The target is a DCL family protein from Burkholderia.

Target sequence: MTVYLVSKIHEGARPVTCSNMSLLLGGATETGDGMGRGKKVILESMSFDNQSLARDFFREMLNRYVPGERVSSEDTIHLGALFKRHPEYVTKLGSGIDYFEVIPAEYGTQCFCAVRTDGSKEDFSYIKCVTQRLD

Starting binder sequence: QEEEEEEDDEERERRLRRLEKDLRRDLKRIKNIEKNGKAGDPETRRKIRDIKNEIRDLLRSYFKRGYLDAPIFRERMKDKGLYEELKKVLEEAQ

Structure prediction before any mutation:
Amino acid sequence: MTVYLVSKIHEGARPVTCSNMSLLLGGATETGDGMGRGKKVILESMSFDNQSLARDFFREMLNRYVPGERVSSEDTIHLGALFKRHPEYVTKLGSGIDYFEVIPAEYGTQCFCAVRTDGSKEDFSYIKCVTQRLD
Amino acid sequence: QEEEEEEDDEERERRLRRLEKDLRRDLKRIKNIEKNGKAGDPETRRKIRDIKNEIRDLLRSYFKRGYLDAPIFRERMKDKGLYEELKKVLEEAQ
Repeated sequence: MTVYLVSKIHEGARPVTCSNMSLLLGGATETGDGMGRGKKVILESMSFDNQSLARDFFREMLNRYVPGERVSSEDTIHLGALFKRHPEYVTKLGSGIDYFEVIPAEYGTQCFCAVRTDGSKEDFSYIKCVTQRLD
Repeated sequence: QEEEEEEDDEERERRLRRLEKDLRRDLKRIKNIEKNGKAGDPETRRKIRDIKNEIRDLLRSYFKRGYLDAPIFRERMKDKGLYEELKKVLEEAQ
């Protein structure tokens, strides 16, 4: 259960790590070639040891919804923290975010959508948020 | 630290470039079959259906692994000139 892992890690009032997630994914180390590879993804609400783990977490979050559903208050804590990393954050923020939802996309897929306080909507890539493109 | 972030993103980028190559190949195969095949022929329809399923399987795999999501797919495939062709092949024209 994600809640108990976050609570246990969050006691220090510091970025939460996903070390337990790394162990569950088959390794305490990235062995030989994983020594410091993969940049940590640090959010206000939680942390990930590498980008793959962050992508997995938000992909799984997305897949728990169907188009038209509003993202839960619990998931919004993490998704909102992730959203701040988007390379176009200032533009996508606009008037401010009211809530997140999931909307339909190409070929029966779906994606996250930020619904702004003025009612406008802006879809976004969770992957771009994880990657933090630095061109 | 920044070099490590770029390596992770470079791996994803490399996989996306392979996806592009595979998609171009499959789209070309469909075009060739449509050109050379007899309209309405069951064998021709089956070949095209199989390639369409291959394309769907490729995309599903990349979405499941977190290399791709819908906004990146849209942006990247439009940039590479594949988006409209993929749309036509995988969906009814609308």

All structures and binding effects described here, however plausible, are computed rather than measured.

## Trial 1: Position 28

What does Lys28→Arg do in the binder's first helix?

Result: Predicted binding is essentially unchanged. Neither side chain keeps a steady contact with the target. The starting binder remains the parent sequence, the best design so far and the basis for the next edit.

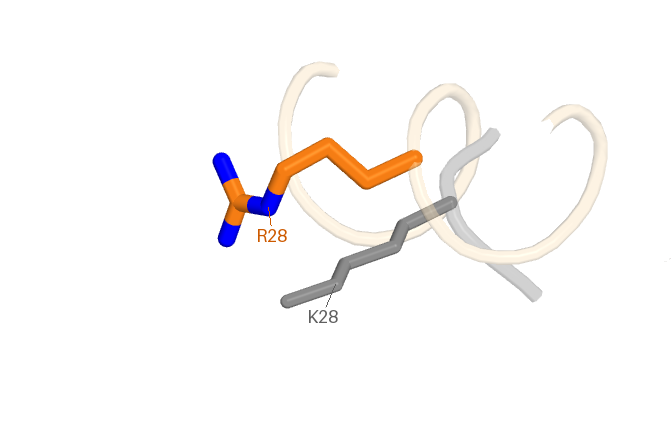
Lys28→Arg, with the old side chain gray and the new one orange; target residues, otherwise blue, are too distant to appear. Only one of the repeated predictions is pictured each time, with dashes for its possible hydrogen bonds; the text goes by what most predictions agree on, which may be fewer bonds.

## Trial 2: Position 73

How does Phe73→Tyr in helix 3 fare?

Result: Computed binding holds level, and the edit is not kept. Both rings rest against the target's Glu106 and Tyr107. The added hydroxyl hydrogen-bonds to Tyr107, but binder Tyr83 loses its packing against Glu106, perhaps offsetting that bond.

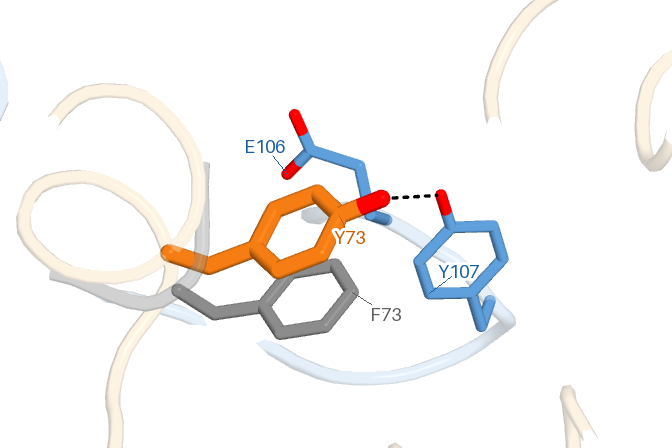
Phe73→Tyr beside target Glu106 and Tyr107.

## Trial 3: Position 65

Does removing a charge from helix 2 with Arg65→Gln matter?

Result: There is no clear predicted change, so Arg65 stays. Arginine only grazes the target's Arg55, Asp56 and Arg59, and glutamine only Arg59, suggesting little is at stake. Binder Glu5 also stops packing against target Lys39.

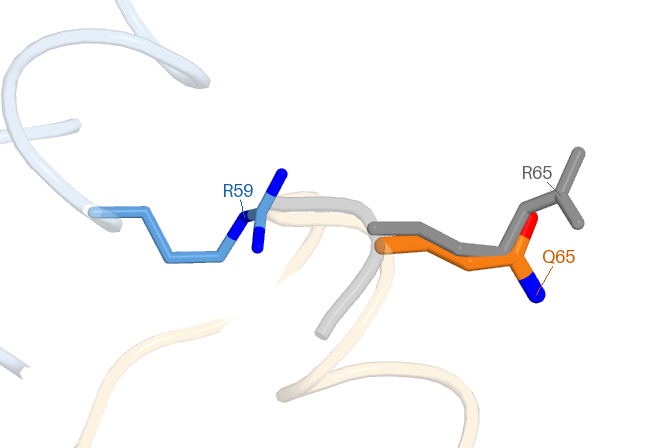
Arg65→Gln near target Arg59.

## Trial 4: Positions 65, 70 and 90

What follows from Arg65→Asn, Ala70→His and Leu90→Val, in helices 2, 3 and 4?

Result: The predicted loss is large, and all three are dropped. The variant cannot be placed reliably on the target, so its contacts are unknown. In the parent sequence, Ala70 lies close to target residues including Thr109, Gln110 and Cys111, where histidine may be too bulky. Valine might also fall short of target Tyr107, which Leu90 reaches. No single edit can be blamed.

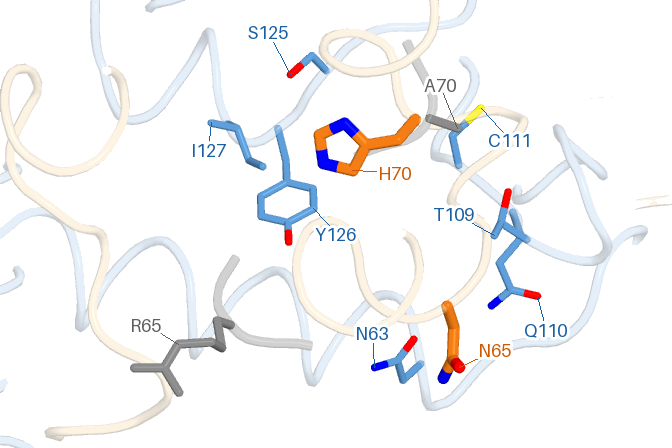
Ala70→His and Arg65→Asn laid onto the parent sequence's pose, with target residues including Asn63, Thr109, Cys111 and Ser125.

## Trial 5: Positions 9, 13 and 68

What happens when Asp9→Leu and Glu13→Asp in helix 1 accompany Leu68→Gly in the loop after helix 2?

Result: Computed binding goes down sharply, and the parent sequence stands. Leu9 settles against target Thr131, but the binder shifts, losing hydrogen bonds from Lys64 to target Arg59 and from Asp69 to the backbone of target Tyr126. Binder Arg12 also leaves target Ile127. Glycine may loosen the loop carrying Asp69, though its effect is not isolated.

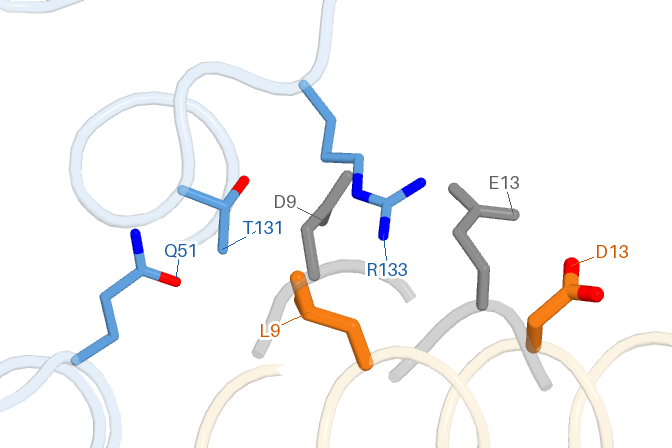
Asp9→Leu and Glu13→Asp with target Gln51, Thr131 and Arg133.

## Trial 6: Position 68

How does the same loop respond to Leu68→Ile?

Result: Predicted binding stays about the same, and Leu68 is retained. The two similarly sized, nonpolar side chains each just brush target Ile127.

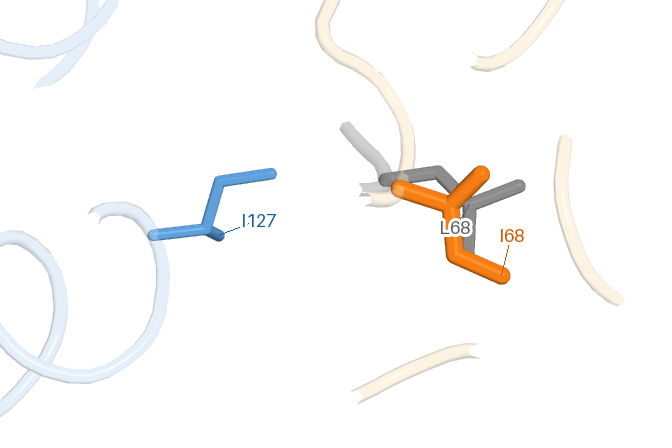
Leu68→Ile near target Ile127.

## Trial 7: Position 4

What is the effect of Glu4→Asn, early in helix 1?

Result: The edit is predicted to be neutral and is set aside. Asparagine gives up glutamate's contact with target Arg37, and binder Pro71 leaves target Cys111. New contacts may compensate: binder Glu5 meets target Gly38 and the Lys39 backbone, while binder Asp8 meets target Ser52.

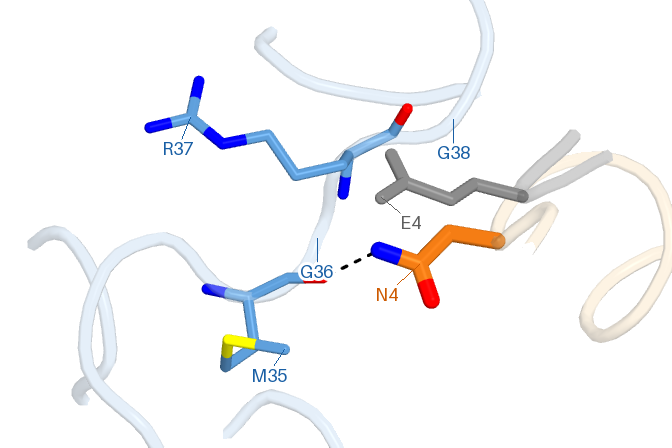
Glu4→Asn, with the old binder laid onto the new pose, beside target Met35, Gly36, Arg37 and Gly38.

## Trial 8: Positions 5, 64 and 68

What comes of combining Glu5→Asp in helix 1, Lys64→Arg in helix 2 and Leu68→Ile in the loop?

Result: The combination is predicted to strengthen binding and becomes the parent sequence. The shorter Asp5 trades a salt bridge with target Lys39 for contact with Gly38. Arg64 loses lysine's backbone hydrogen bond to target Arg59, and Ile68 stays marginal. Elsewhere, binder Arg60 bonds to the backbone of target Tyr107, and binder Ala70 nestles against target Cys111. These contacts may explain the gain, but no edit earns sole credit.

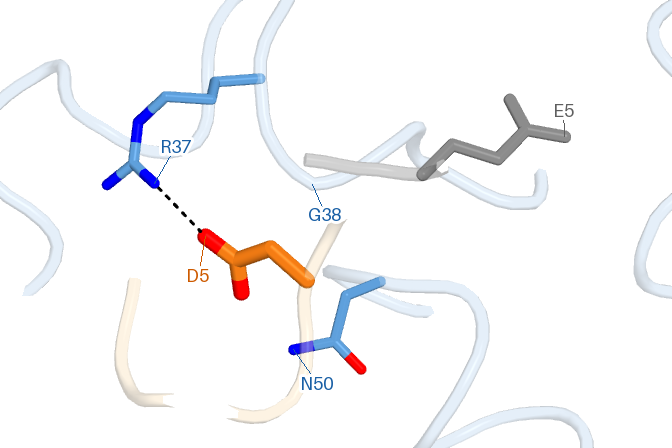
Glu5→Asp, with the old binder laid onto the new pose, near target Arg37, Gly38 and Asn50.

## Trial 9: Position 70

What does adding a hydroxyl with Ala70→Ser do in helix 3?

Result: Computed binding hardly moves, so alanine stays. Serine preserves the contact with target Cys111 and hydrogen-bonds to target Glu106. Binder Arg74 stops packing against that glutamate, possibly cancelling any benefit.

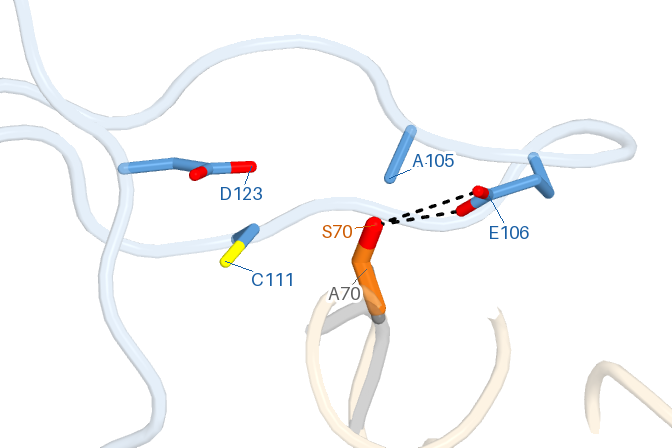
Ala70→Ser among target Ala105, Glu106, Cys111 and Asp123.

## Trial 10: Positions 2, 4 and 70

And if Ala70→Ser comes with Glu2→Asp and Glu4→Lys in helix 1?

Result: This set is predicted to weaken binding and is discarded. Ser70 behaves as before, while neither Asp2 nor Lys4 steadily touches the target. Binder Asp5 loses target Gly38, and binder Asp69 loses its bond to the backbone of target Ile127. Since serine alone is neutral, the helix 1 edits probably contribute, perhaps by bringing positive charge toward the target's Arg37 and Lys39.

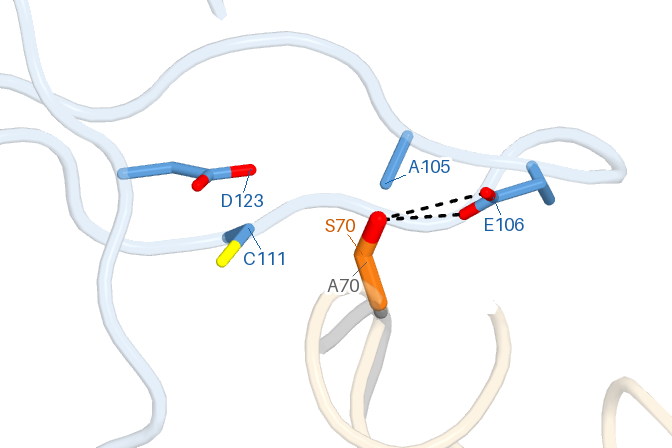
Ala70→Ser in the combined variant, with target Ala105, Glu106, Cys111 and Asp123.

## Trial 11: Position 90

How does Leu90→Met in helix 4 turn out?

Result: Computed binding goes up, and Met90 joins the parent sequence. Both residues lie against target Tyr107, but now binder Leu86 does too. Flexible, unbranched methionine may let the helix fit more snugly against the aromatic ring.

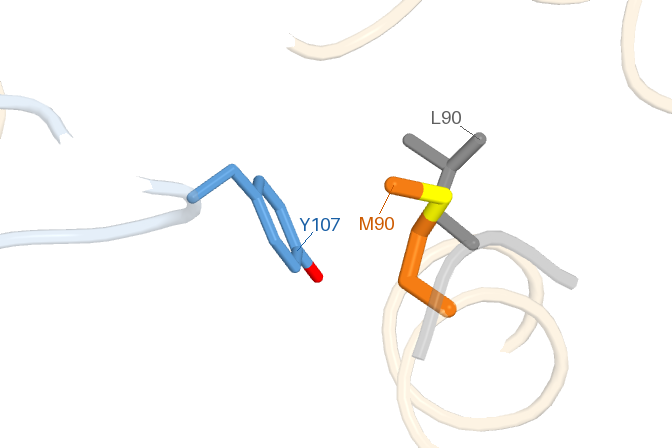
Leu90→Met beside target Tyr107.

## Trial 12: Position 66

What happens when Gly66→Ile adds a side chain to the loop after helix 2?

Result: A large predicted loss follows, so glycine stays. Isoleucine contacts the target's Arg55, Asp56 and Arg59, but glycine's backbone hydrogen bond to Arg55 disappears, as does the bond from binder Asp69 to the backbone of target Ile127. The loop may need a backbone shape that glycine adopts easily and branched isoleucine resists.

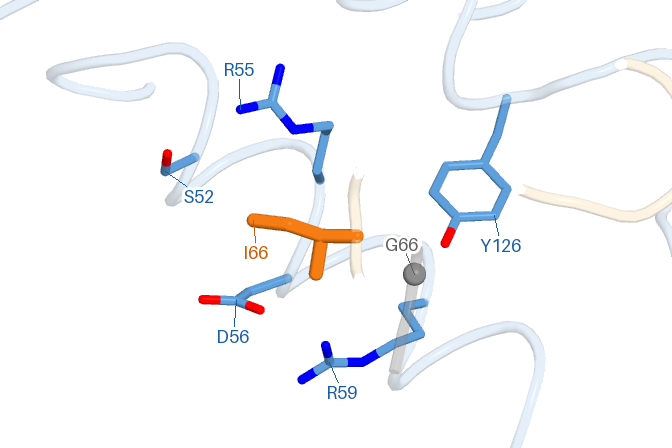
Gly66→Ile with target Ser52, Arg55, Asp56, Arg59 and Tyr126.

## Trial 13: Position 63

What does exchanging a ring for an amide, Phe63→Gln, do in helix 2?

Result: It brings a predicted gain and is carried forward. Glutamine keeps phenylalanine's contact with target Thr109 and adds hydrogen bonds to target Asn63 and the backbone of target Gln110. This polar patch seems better matched by an amide. Farther off, binder Asp5 gains bonds to the backbone of target Gln51 and Ser52, while binder Asp8 loses a salt bridge to target Arg55.

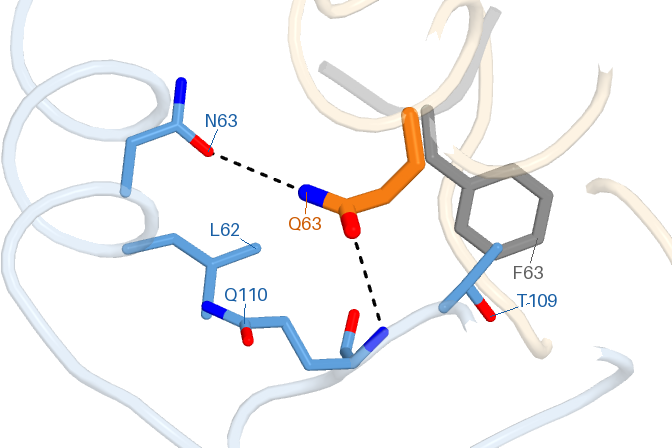
Phe63→Gln among target Leu62, Asn63, Thr109 and Gln110.

## Trial 14: Position 10

Does shortening an acid in helix 1, Glu10→Asp, make a difference?

Result: Predicted binding is much the same, and Glu10 remains. Neither acid has a lasting partner on the target.

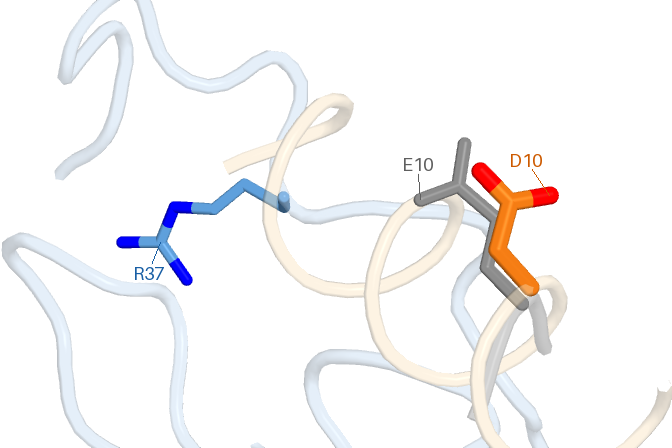
Glu10→Asp with target Arg37.

## Trial 15: Positions 64, 65 and 71

How do Arg64→Gln and Arg65→Trp in helix 2 fare alongside Pro71→Thr in helix 3?

Result: Computed binding goes down, and none is kept. Proline touches the target's Cys111, Phe124 and Ser125, whereas threonine retains only Ser125. Gln64 hydrogen-bonds to target Arg59 and Asn63, and Trp65 merely skims Arg59. Binder Asp5 also loses its bonds to the target backbone. Lost nonpolar contact at position 71 is a plausible cause, though not an isolated one.

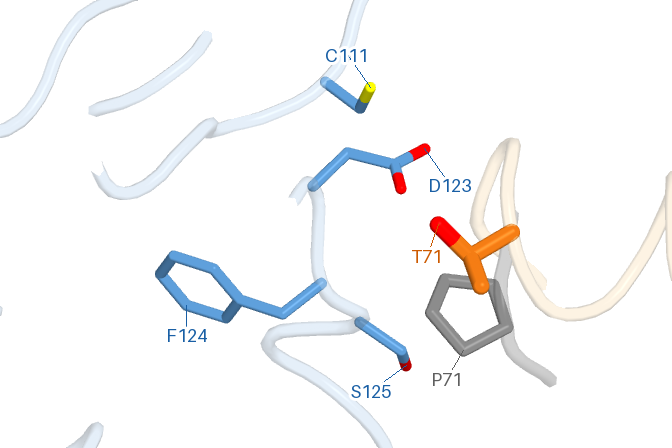
Pro71→Thr beside target Cys111, Asp123, Phe124 and Ser125.

## Trial 16: Position 64

What if Arg64→Lys restores the original residue in helix 2?

Result: No appreciable change is predicted, so Arg64 stays. Lysine loses arginine's packing against target Asn63 but keeps the hydrogen bond to it from the binder's backbone. Arginine itself therefore seems dispensable here.

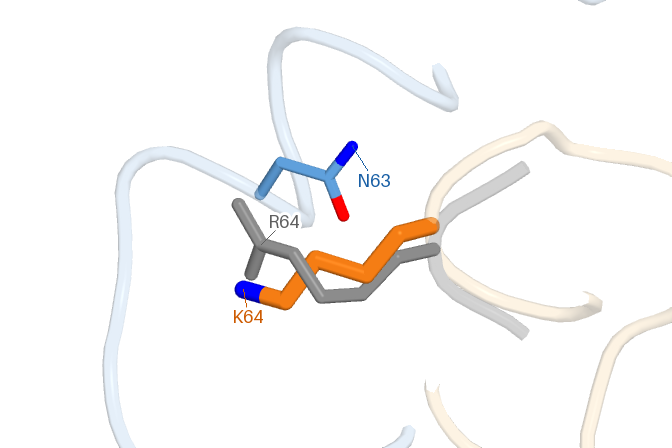
Arg64→Lys near target Asn63.

## What the predictions favor

The best design carries Glu5→Asp, Phe63→Gln, Lys64→Arg, Leu68→Ile and Leu90→Met, a large predicted gain over the start.

Final binder sequence: QEEEDEEDDEERERRLRRLEKDLRRDLKRIKNIEKNGKAGDPETRRKIRDIKNEIRDLLRSYQRRGYIDAPIFRERMKDKGLYEELKKVMEEAQ

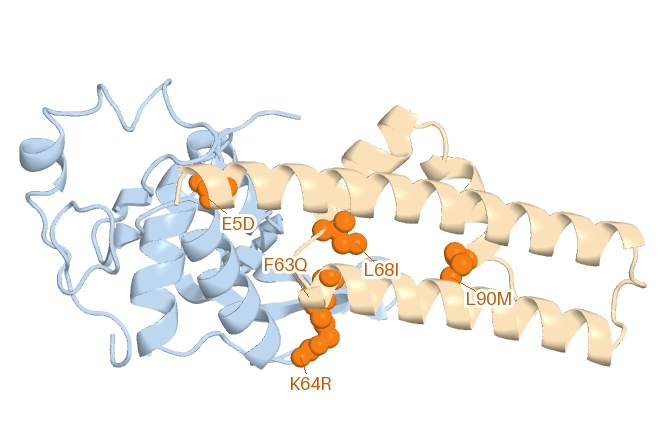
The final complex, with the target pale blue, the binder pale orange and the changed side chains as orange spheres.

The clearest predicted preferences are for an amide at binder position 63, linking target Asn63 and Gln110, and a flexible nonpolar residue at 90, against target Tyr107. A short acid at 5 appears to suit target Gln51 and Ser52, although it is never tested alone.

Binder residues 69 to 75 carry much of the modelled interface. Asp69 bonds to target Ser125 and Tyr126, a small residue at 70 and proline at 71 cover target Cys111, and Ile72 meets target Ile127. Binder Arg74 pairs with target Glu106 and Asp123, and binder Glu75 with target Lys128.

The predictions favor keeping Gly66 over bulky isoleucine. They also caution against Lys4, Gly68, His70 and Thr71 in the binder, though each appears only in combination. Conservative edits away from the target offer little.